The binder covers a patch of β-strands and neighboring loops on a putative enzyme related to lactoylglutathione lyase, from Modestobacter roseus. This surface mixes nonpolar side chains with charged ones, most of them acidic. All complexes described here are computer models, and the binding outcomes are predictions drawn from them rather than measurements.

Target: MPTILPMLLTADPERLRDFYVGALGAAEVERTSPEEAGEPPSFLSVRFDDSALGFIRESDPPAGNRTLLSIDVADVDALLDAVRAHGGAVTGGPTDMARGVRVAHVTDPDGNPVNLQCPVRH

Starting nanobody: QVQLQESGGGLVQPGGSLRLSCAASGSTGIIIEMGWYRQVPGKERELVATIMLFGSERFADSARGRFTISRGNAKNTVYLQMNNLKPEDTAVYYCWSLSVGRSATSTWGQGTQVTVSS

This is the structural model for those sequences.
Amino acid sequence: MPTILPMLLTADPERLRDFYVGALGAAEVERTSPEEAGEPPSFLSVRFDDSALGFIRESDPPAGNRTLLSIDVADVDALLDAVRAHGGAVTGGPTDMARGVRVAHVTDPDGNPVNLQCPVRH
Amino acid sequence: QVQLQESGGGLVQPGGSLRLSCAASGSTGIIIEMGWYRQVPGKERELVATIMLFGSERFADSARGRFTISRGNAKNTVYLQMNNLKPEDTAVYYCWSLSVGRSATSTWGQGTQVTVSS
Repeated sequence: MPTILPMLLTADPERLRDFYVGALGAAEVERTSPEEAGEPPSFLSVRFDDSALGFIRESDPPAGNRTLLSIDVADVDALLDAVRAHGGAVTGGPTDMARGVRVAHVTDPDGNPVNLQCPVRH
Repeated sequence: QVQLQESGGGLVQPGGSLRLSCAASGSTGIIIEMGWYRQVPGKERELVATIMLFGSERFADSARGRFTISRGNAKNTVYLQMNNLKPEDTAVYYCWSLSVGRSATSTWGQGTQVTVSS
């Protein structure tokens, strides 16, 4: 069966890694760079359970926010302080939606839009 | 997996120029970075230059200003233009690539000799 690996182009893969790991609970999986000590990685990846997200170094990444990552989390509200602390922003919510889902809209440190969602707590 | 074929090495006088080429084939992922390393006998292999998929470049300090790097139209070929060559640029030059499929894989070419001598 086909699979998908979304990859974000970024001037700073480590800054994005810090956000997705530190604020959103991902785990770093892979890091690759040219052979030189202290050089920024050319590629980093993280995972959320069975899903992966990659970061590719580009000093002048193409503009555009045509893709929305939607991430299922345990508790949307509990993450929002960490979102802000790791260079992100909350741009909408948190709010309850139809079908028992609680959502917040955030951005990562590059301004990429991210939807966070969890079940509504009773 | 990825195979790399270098060309363009040779003998040149100090102050001269050479253009190295490297073509990649057999990739099962996207080649996100290509470039060149060099090695002098008895020393470790060192970075010369690399270029990312959308054009971001890395250069060793010794190459900056004298060498330029580019990718071909199909993005599976990399070129190193070496100008104002000096005897200390004498080395075996290795093409290098990084491709990403399910995971990242790096690959080395077999190398091409560059000799700068009177």

Residues are numbered sequentially along each chain, not by an antibody scheme. Every mutation is in the binder, and each step is compared with the parent sequence, the best design up to that point.

## Step 1: Positions 54 and 98

Phe54Met/Leu98Lys is predicted to be damaging. In the parent, Phe54 in CDR2 rests against target Leu9 and Glu58, while Leu98 in CDR3 lies on target Thr32. The variant cannot be placed reliably on the target. A charge at a nonpolar contact may be costly, as may the exchange of a rigid ring for a flexible chain.

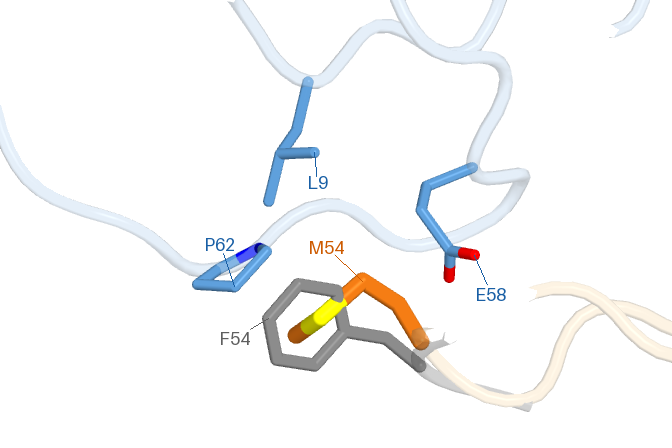
Phe54Met is overlaid on the parent pose near target Leu9, Glu58 and Pro62, with the old side chain gray, the new one orange and target residues blue. In every panel, a dashed line is a polar contact in that particular model; a bond that most other predictions lack is treated as absent in the text.

## Step 2: Positions 53 and 98

Leu53Met/Leu98Tyr comes out far behind in the prediction. Leu53 in CDR2 has no consistent contact to lose, whereas Leu98 meets target Thr32, where a bulky tyrosine may not fit. The variant's binding mode is uncertain, so this remains an inference.

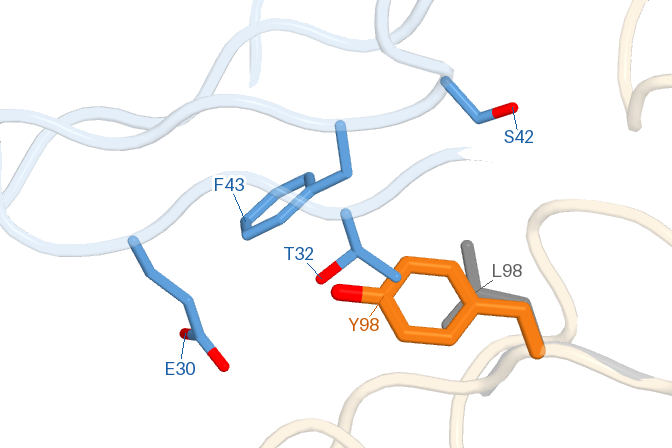
Leu98Tyr is overlaid on the parent pose beside target Glu30, Thr32, Ser42 and Phe43.

## Step 3: Positions 52, 54 and 58

Met52Asp/Phe54Tyr/Arg58Glu is predicted to be severely damaging, and the modeled binder finds no clear orientation. The parent's Met52 lies against target Ser42 and Arg57, and its Arg58 forms a salt bridge with target Glu39. Reversing that charge removes an unfavorable pairing with target Arg57 but probably sets up repulsion from Glu39. Asp52 adds more negative charge near an acidic surface, and Tyr54 brings a hydroxyl to the contact with target Leu9.

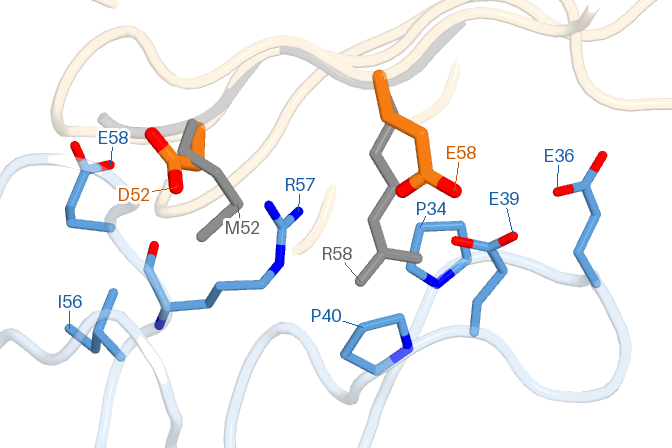
Arg58Glu and Met52Asp are overlaid on the parent pose near target Glu39, Pro40, Arg57 and Glu58.

## Step 4: Positions 54 and 103

With Phe54Pro/Ser103Leu, the design falls far behind in the prediction. Proline removes the ring that covers target Leu9 and Glu58 and could distort the CDR2 backbone. Ser103 in CDR3 only grazes target Glu30, and the model is too uncertain to show what leucine does there.

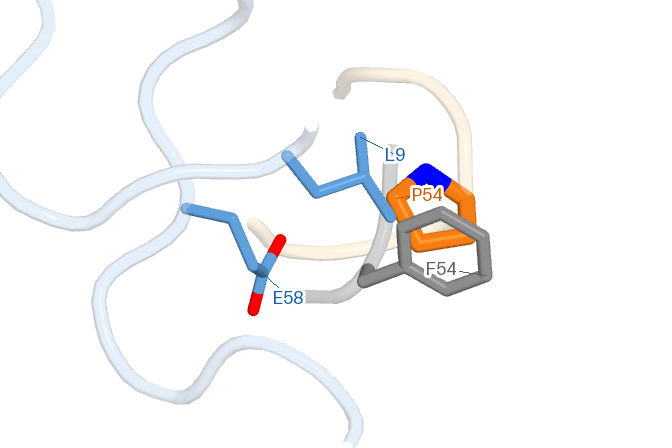
Phe54Pro is shown with target Leu9 and Glu58.

## Step 5: Positions 98, 99 and 102

Leu98Phe/Ser99Gly/Arg102Gly is predicted to be highly damaging. Ser99 makes no lasting contact in the parent, but Arg102 hydrogen-bonds to target Thr3 and Leu98 sits against target Thr32. No dependable complex emerges for the variant. The glycines may loosen CDR3 while the new ring crowds the contact at 98.

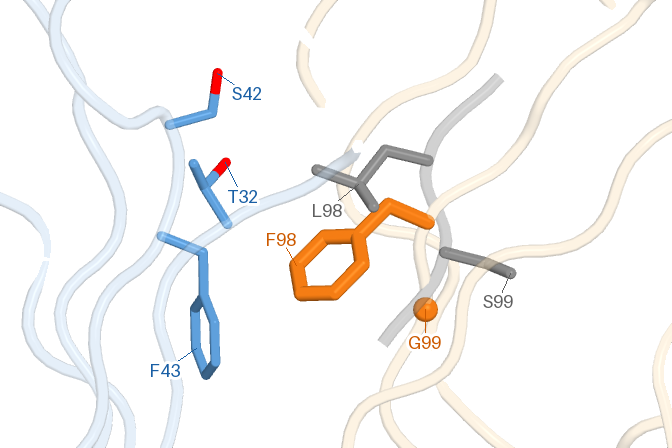
Leu98Phe and Ser99Gly appear with target Thr32, Ser42 and Phe43.

## Step 6: Positions 30 and 104

Ile30Met/Ala104Arg comes out behind in the prediction, with its placement unresolved. Ile30 in CDR1 only brushes target Met7. Ala104 in CDR3 is more closely engaged, touching target Phe43 and hydrogen-bonding through its backbone to target Glu30. An approach this close may leave too little room for arginine, despite the acidic neighbor.

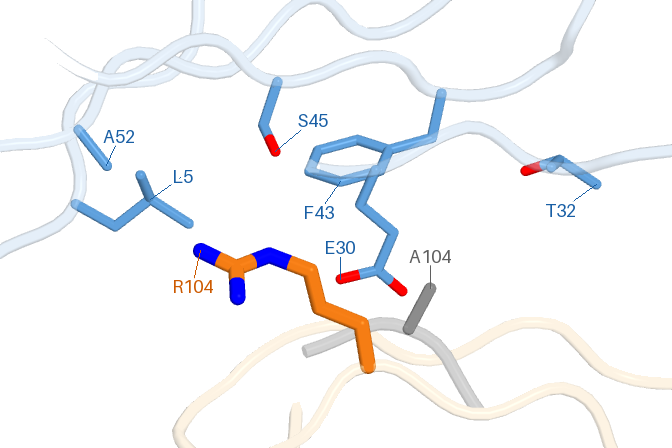
Ala104Arg is shown among target residues including Glu30, Thr32 and Phe43.

## Step 7: Positions 52, 98 and 103

Met52Val/Leu98Tyr/Ser103Lys is predicted to be strongly damaging. Valine may be too short to replace methionine against target Ser42 and Arg57, and tyrosine again takes the leucine's place over target Thr32. Lys103 could in principle pair with target Glu30, but there is no trustworthy pose to support this.

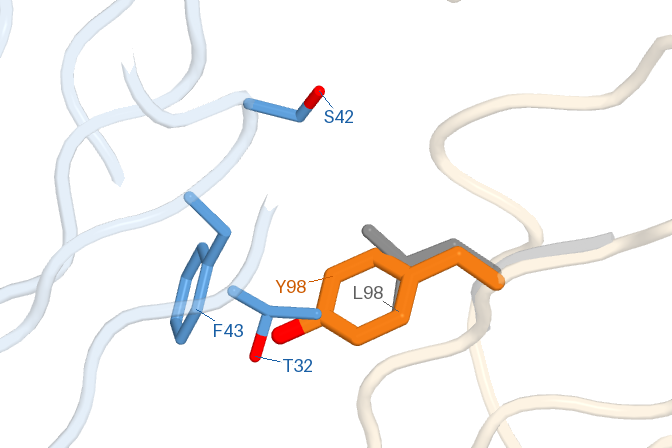
Leu98Tyr is overlaid on the parent pose next to target Thr32, Ser42 and Phe43.

## Step 8: Positions 58, 98 and 104

The prediction puts Arg58Phe/Leu98Asn/Ala104Leu behind the parent sequence. Phenylalanine cannot reproduce the arginine's salt bridge to target Glu39, asparagine makes the contact with target Thr32 polar, and leucine adds bulk beside target Phe43. Any of these could explain why the variant lacks a well-defined binding mode.

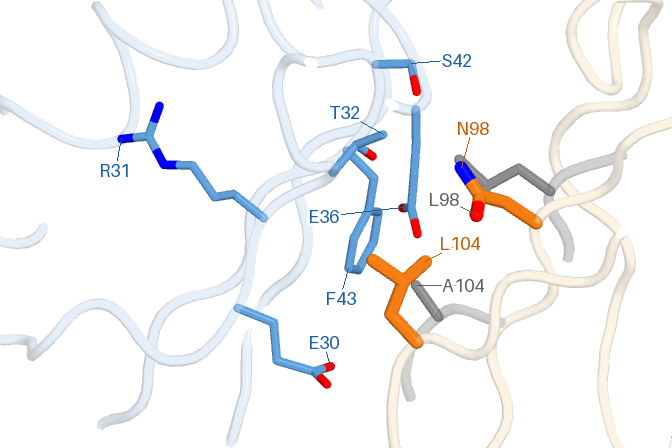
Ala104Leu and Leu98Asn are shown near target Glu30, Thr32, Ser42 and Phe43.

## Step 9: Positions 53 and 102

Leu53Ile/Arg102Ala is predicted to be tolerated, finishing about level with the parent. Neither leucine nor isoleucine at 53 makes a persistent contact here. Ala102 gives up the hydrogen bond to target Thr3 without replacing it, which suggests that this bond contributes little. The starting sequence remains the parent.

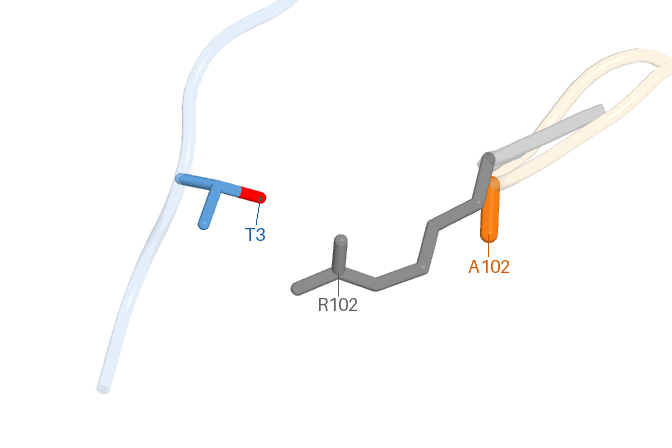
Arg102Ala is shown with target Thr3.

## Step 10: Positions 30, 53 and 55

Ile30Tyr/Leu53Gln/Gly55Ala comes out far behind in the prediction, and its position on the target is unclear. The parent's contacts do not explain this, since Ile30 only skims target Met7, Gly55 only skims target Glu58, and Leu53 has no regular partner. An effect on loop shape is possible, because glycine allows turns that alanine resists.

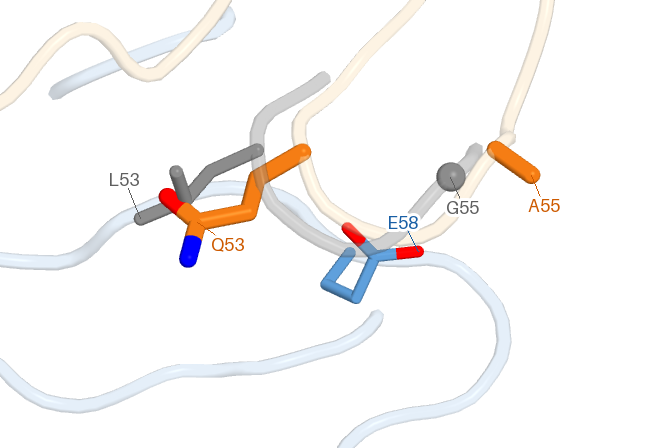
Gly55Ala and Leu53Gln appear with target Glu58.

## Step 11: Positions 98 and 101

Leu98Ile/Gly101Leu is predicted to be advantageous and becomes the parent sequence. Ile98 keeps the contact with target Thr32, using a side chain of the same size and nonpolar character. Gly101 in CDR3 grazes target Leu5, whereas Leu101 has no stable partner.

Elsewhere, binder Ile32 gains contact with target Ser42, and framework Tyr37 touches and hydrogen-bonds to target Glu36. Binder Glu33 loses its salt bridge to target Arg57, and binder Ser56 loses a hydrogen bond to target Ser59. The gain may reflect a small repositioning of the binder, and neither mutation can be credited alone.

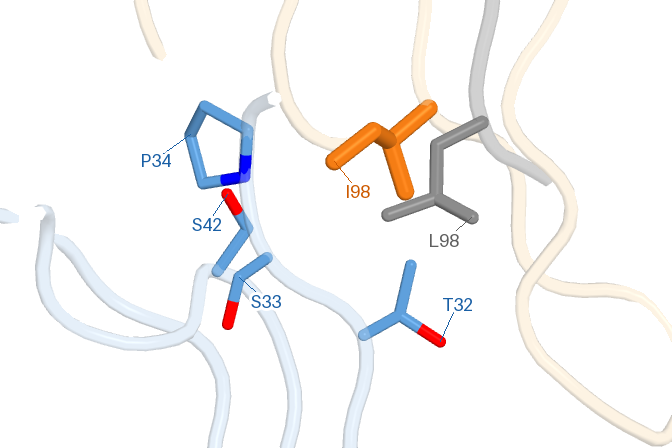
Leu98Ile is shown beside target Thr32, Ser33, Pro34 and Ser42.

## Step 12: Positions 56 and 98

For Ser56Arg/Ile98Thr, the predicted damage is large, and no settled complex is found. In the parent, Ser56 in CDR2 hydrogen-bonds to target Glu58 and to the backbone of target Ser59 and Asp60. Arginine complements the local charge but is probably too long for this close network. Threonine keeps isoleucine's branching but offers less nonpolar surface to target Thr32.

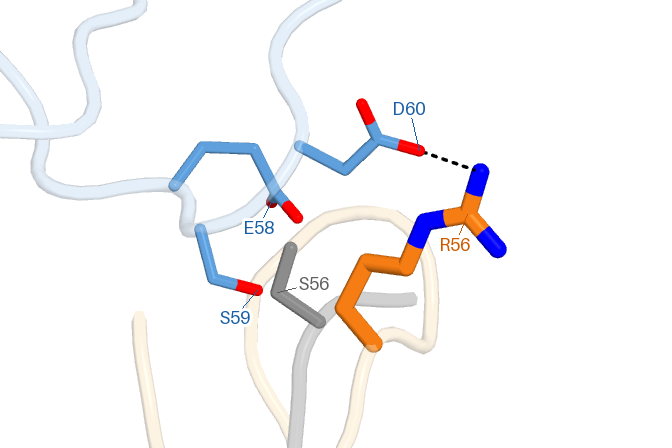
Ser56Arg is shown with target Glu58, Ser59 and Asp60.

## Step 13: Positions 32, 98 and 100

Ile32Asn/Ile98Tyr/Val100Phe trails far behind in the prediction. Ile32 in CDR1 covers target Ser42, Phe43 and Ile56, Val100 in CDR3 also meets Phe43, and Ile98 lies on target Thr32. The variant has no convincing pose. A polar amide and added rings plausibly spoil the fit around this largely hydrophobic patch.

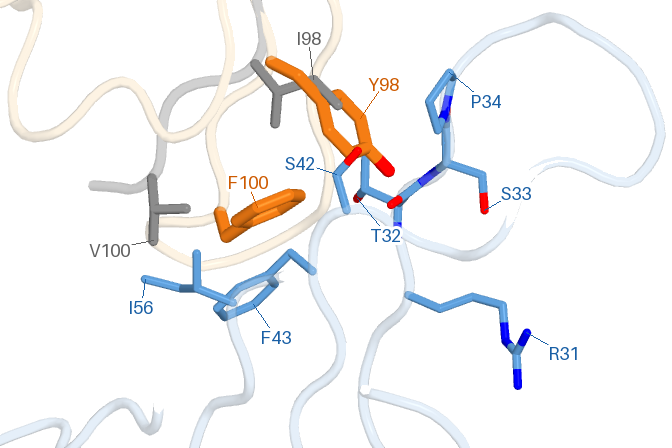
Val100Phe and Ile98Tyr are overlaid on the parent pose near target Thr32, Pro34, Phe43 and Ile56.

## Step 14: Positions 53 and 54

Leu53Ile/Phe54Leu comes out ahead in the prediction, and both mutations are carried forward. In the current parent, Leu53 has a backbone hydrogen bond to target Glu58, and Ile53 trades this for nonpolar contact with target Ile56. Leu54 retains the phenylalanine's contacts with target Leu9, Glu58 and Pro62, along with its backbone hydrogen bond to Glu58, so a ring appears unnecessary.

Binder Ser56 loses a backbone hydrogen bond to target Glu58, and binder Arg102 loses its bond to target Thr3. The predicted neutrality of step 9, which also includes Leu53Ile, hints at a role for Leu54, but the background differs.

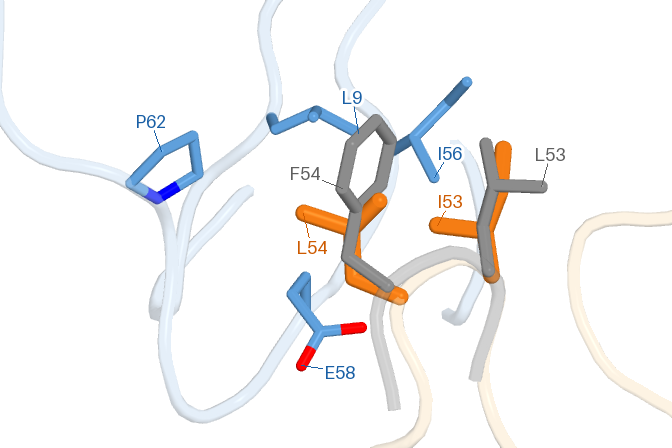
Phe54Leu and Leu53Ile are shown with target Leu9, Ile56, Glu58 and Pro62.

## Step 15: Positions 96, 103 and 106

Trp96Val/Ser103Leu/Ser106Val, all in CDR3, is predicted to be advantageous and gives the new parent sequence. Val96 still reaches target Pro34 despite its much smaller size. Leu103 lies against target Glu30, which serine only grazes, and Val106 extends a light touch on target Thr32 to Ser33 and Pro34.

Binder Glu33 recovers its salt bridge with target Arg57, and both it and binder Tyr37 now meet target Pro34. Tyr37 leaves target Glu36, and binder Ile32 leaves target Ser42. Removing the tryptophan may let the binder settle around Pro34, although the mutations are not separated. Ser103Leu also occurs in step 4, which points to Pro54 as the likelier cause of that predicted loss.

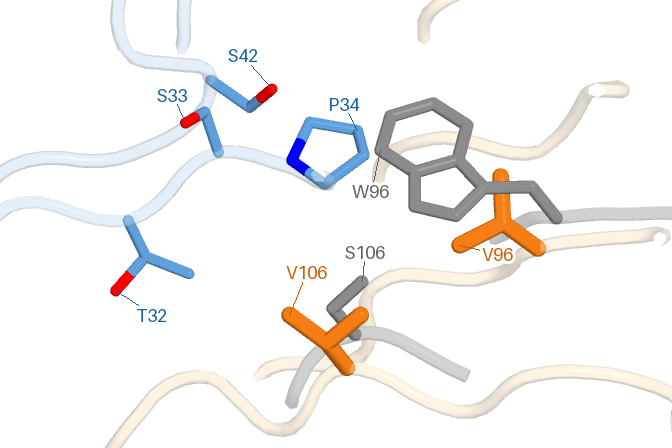
Trp96Val and Ser106Val appear beside target Thr32, Ser33, Pro34 and Ser42.

## Step 16: Positions 33, 52 and 100

Glu33Thr/Met52His/Val100Glu is predicted to be very damaging, leaving the binder's orientation in doubt. Threonine cannot maintain the salt bridge from Glu33 in CDR1 to target Arg57 and may also miss its hydrogen bond to target Ser42. Histidine replaces the flexible methionine against those same residues, and glutamate puts a charge where valine meets target Phe43.

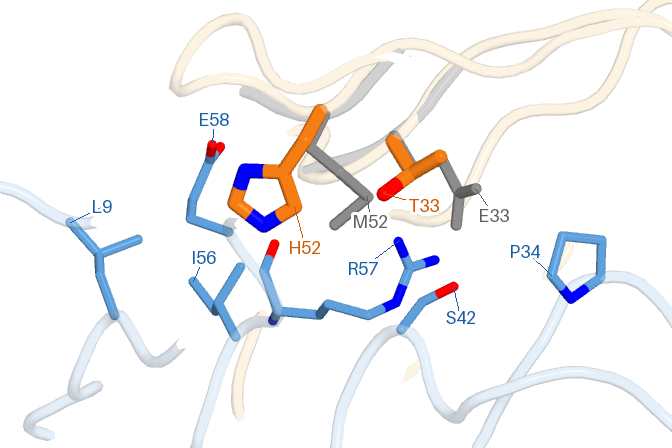
Met52His and Glu33Thr are overlaid on the parent pose near target Pro34, Ser42, Ile56 and Arg57.

## Step 17: Positions 53, 58 and 98

Ile53Tyr/Arg58Trp/Ile98Gly ends far behind in the prediction and cannot be positioned with any certainty. In this parent, Ile53 only brushes target Leu9, Ile56 and Glu58, Arg58 pairs with target Glu39 and rests on Pro40, and Ile98 covers target Ser33 and Pro34. Tryptophan forfeits the salt bridge, glycine probably leaves a gap, and tyrosine may crowd CDR2.

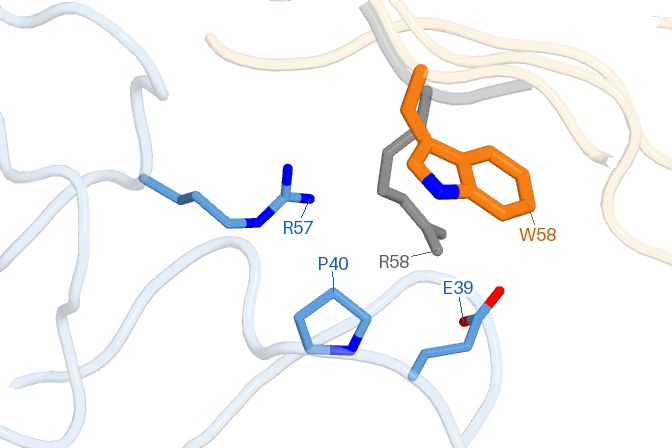
Arg58Trp is overlaid on the parent pose beside target Glu39, Pro40 and Arg57.

## Step 18: Positions 54 and 98

The combination Leu54Trp/Ile98Asn is predicted to be severely damaging. Tryptophan may be too large for the spot that leucine occupies against target Leu9, Glu58 and Pro62, and asparagine is a poor chemical match for target Pro34. The modeled complex is too unreliable to distinguish these explanations.

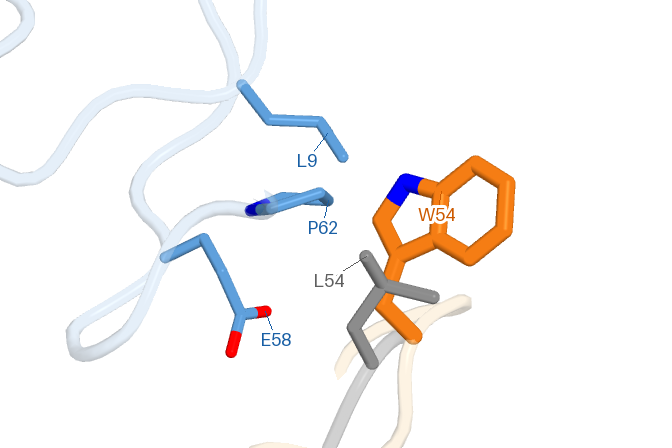
Leu54Trp is shown with target Leu9, Glu58 and Pro62.

## The resulting design

The best design is the product of step 15 and carries Leu53Ile/Phe54Leu/Trp96Val/Leu98Ile/Gly101Leu/Ser103Leu/Ser106Val. It comes out far ahead of the starting nanobody in the prediction, although its modeled interface is only moderately certain.

Final sequence: QVQLQESGGGLVQPGGSLRLSCAASGSTGIIIEMGWYRQVPGKERELVATIMILGSERFADSARGRFTISRGNAKNTVYLQMNNLKPEDTAVYYCVSISVLRLATVTWGQGTQVTVSS

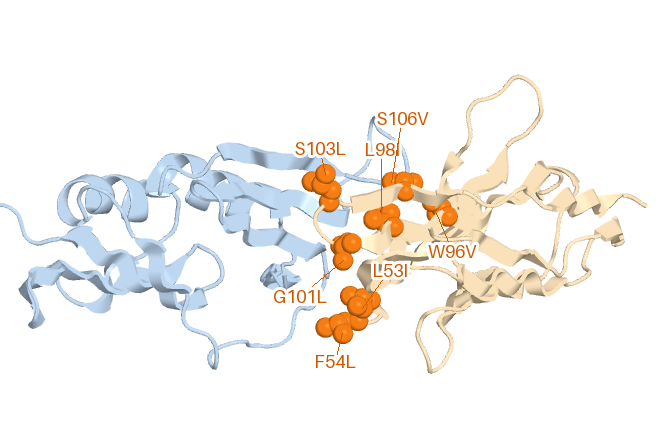
The whole final complex has the target in pale blue and the binder in pale orange, with side chains that differ from the start as orange spheres.

## What the predictions favor

Every step changes several residues, so preferences at single positions are inferred. The predictions favor medium-sized aliphatic side chains over the strands and the target loop around Pro34. Binder Ile32, Val100 and the small Ala104 gather around target Phe43, while Val96 and Ile98 join framework Tyr37 and Trp108 at Pro34. Leu54 suits target Leu9 and Pro62, Met52 spans target Ser42 and Arg57, and Leu103 lies along target Glu30.

The polar contacts to keep are binder Glu33 with target Ser42 and Arg57, binder Arg58 with target Glu39, and binder Ser56 with target Glu58. Framework Arg45 adds a salt bridge to target Glu35, whereas binder Arg102 appears dispensable.

Position 98 has the most consistent evidence, since every variant with an aromatic, polar, charged or glycine residue there comes out behind in the prediction. The predictions also argue against proline or tryptophan at 54, polar residues at 32 and 100, larger side chains at 56 and 104, and replacing the charges at 33 and 58.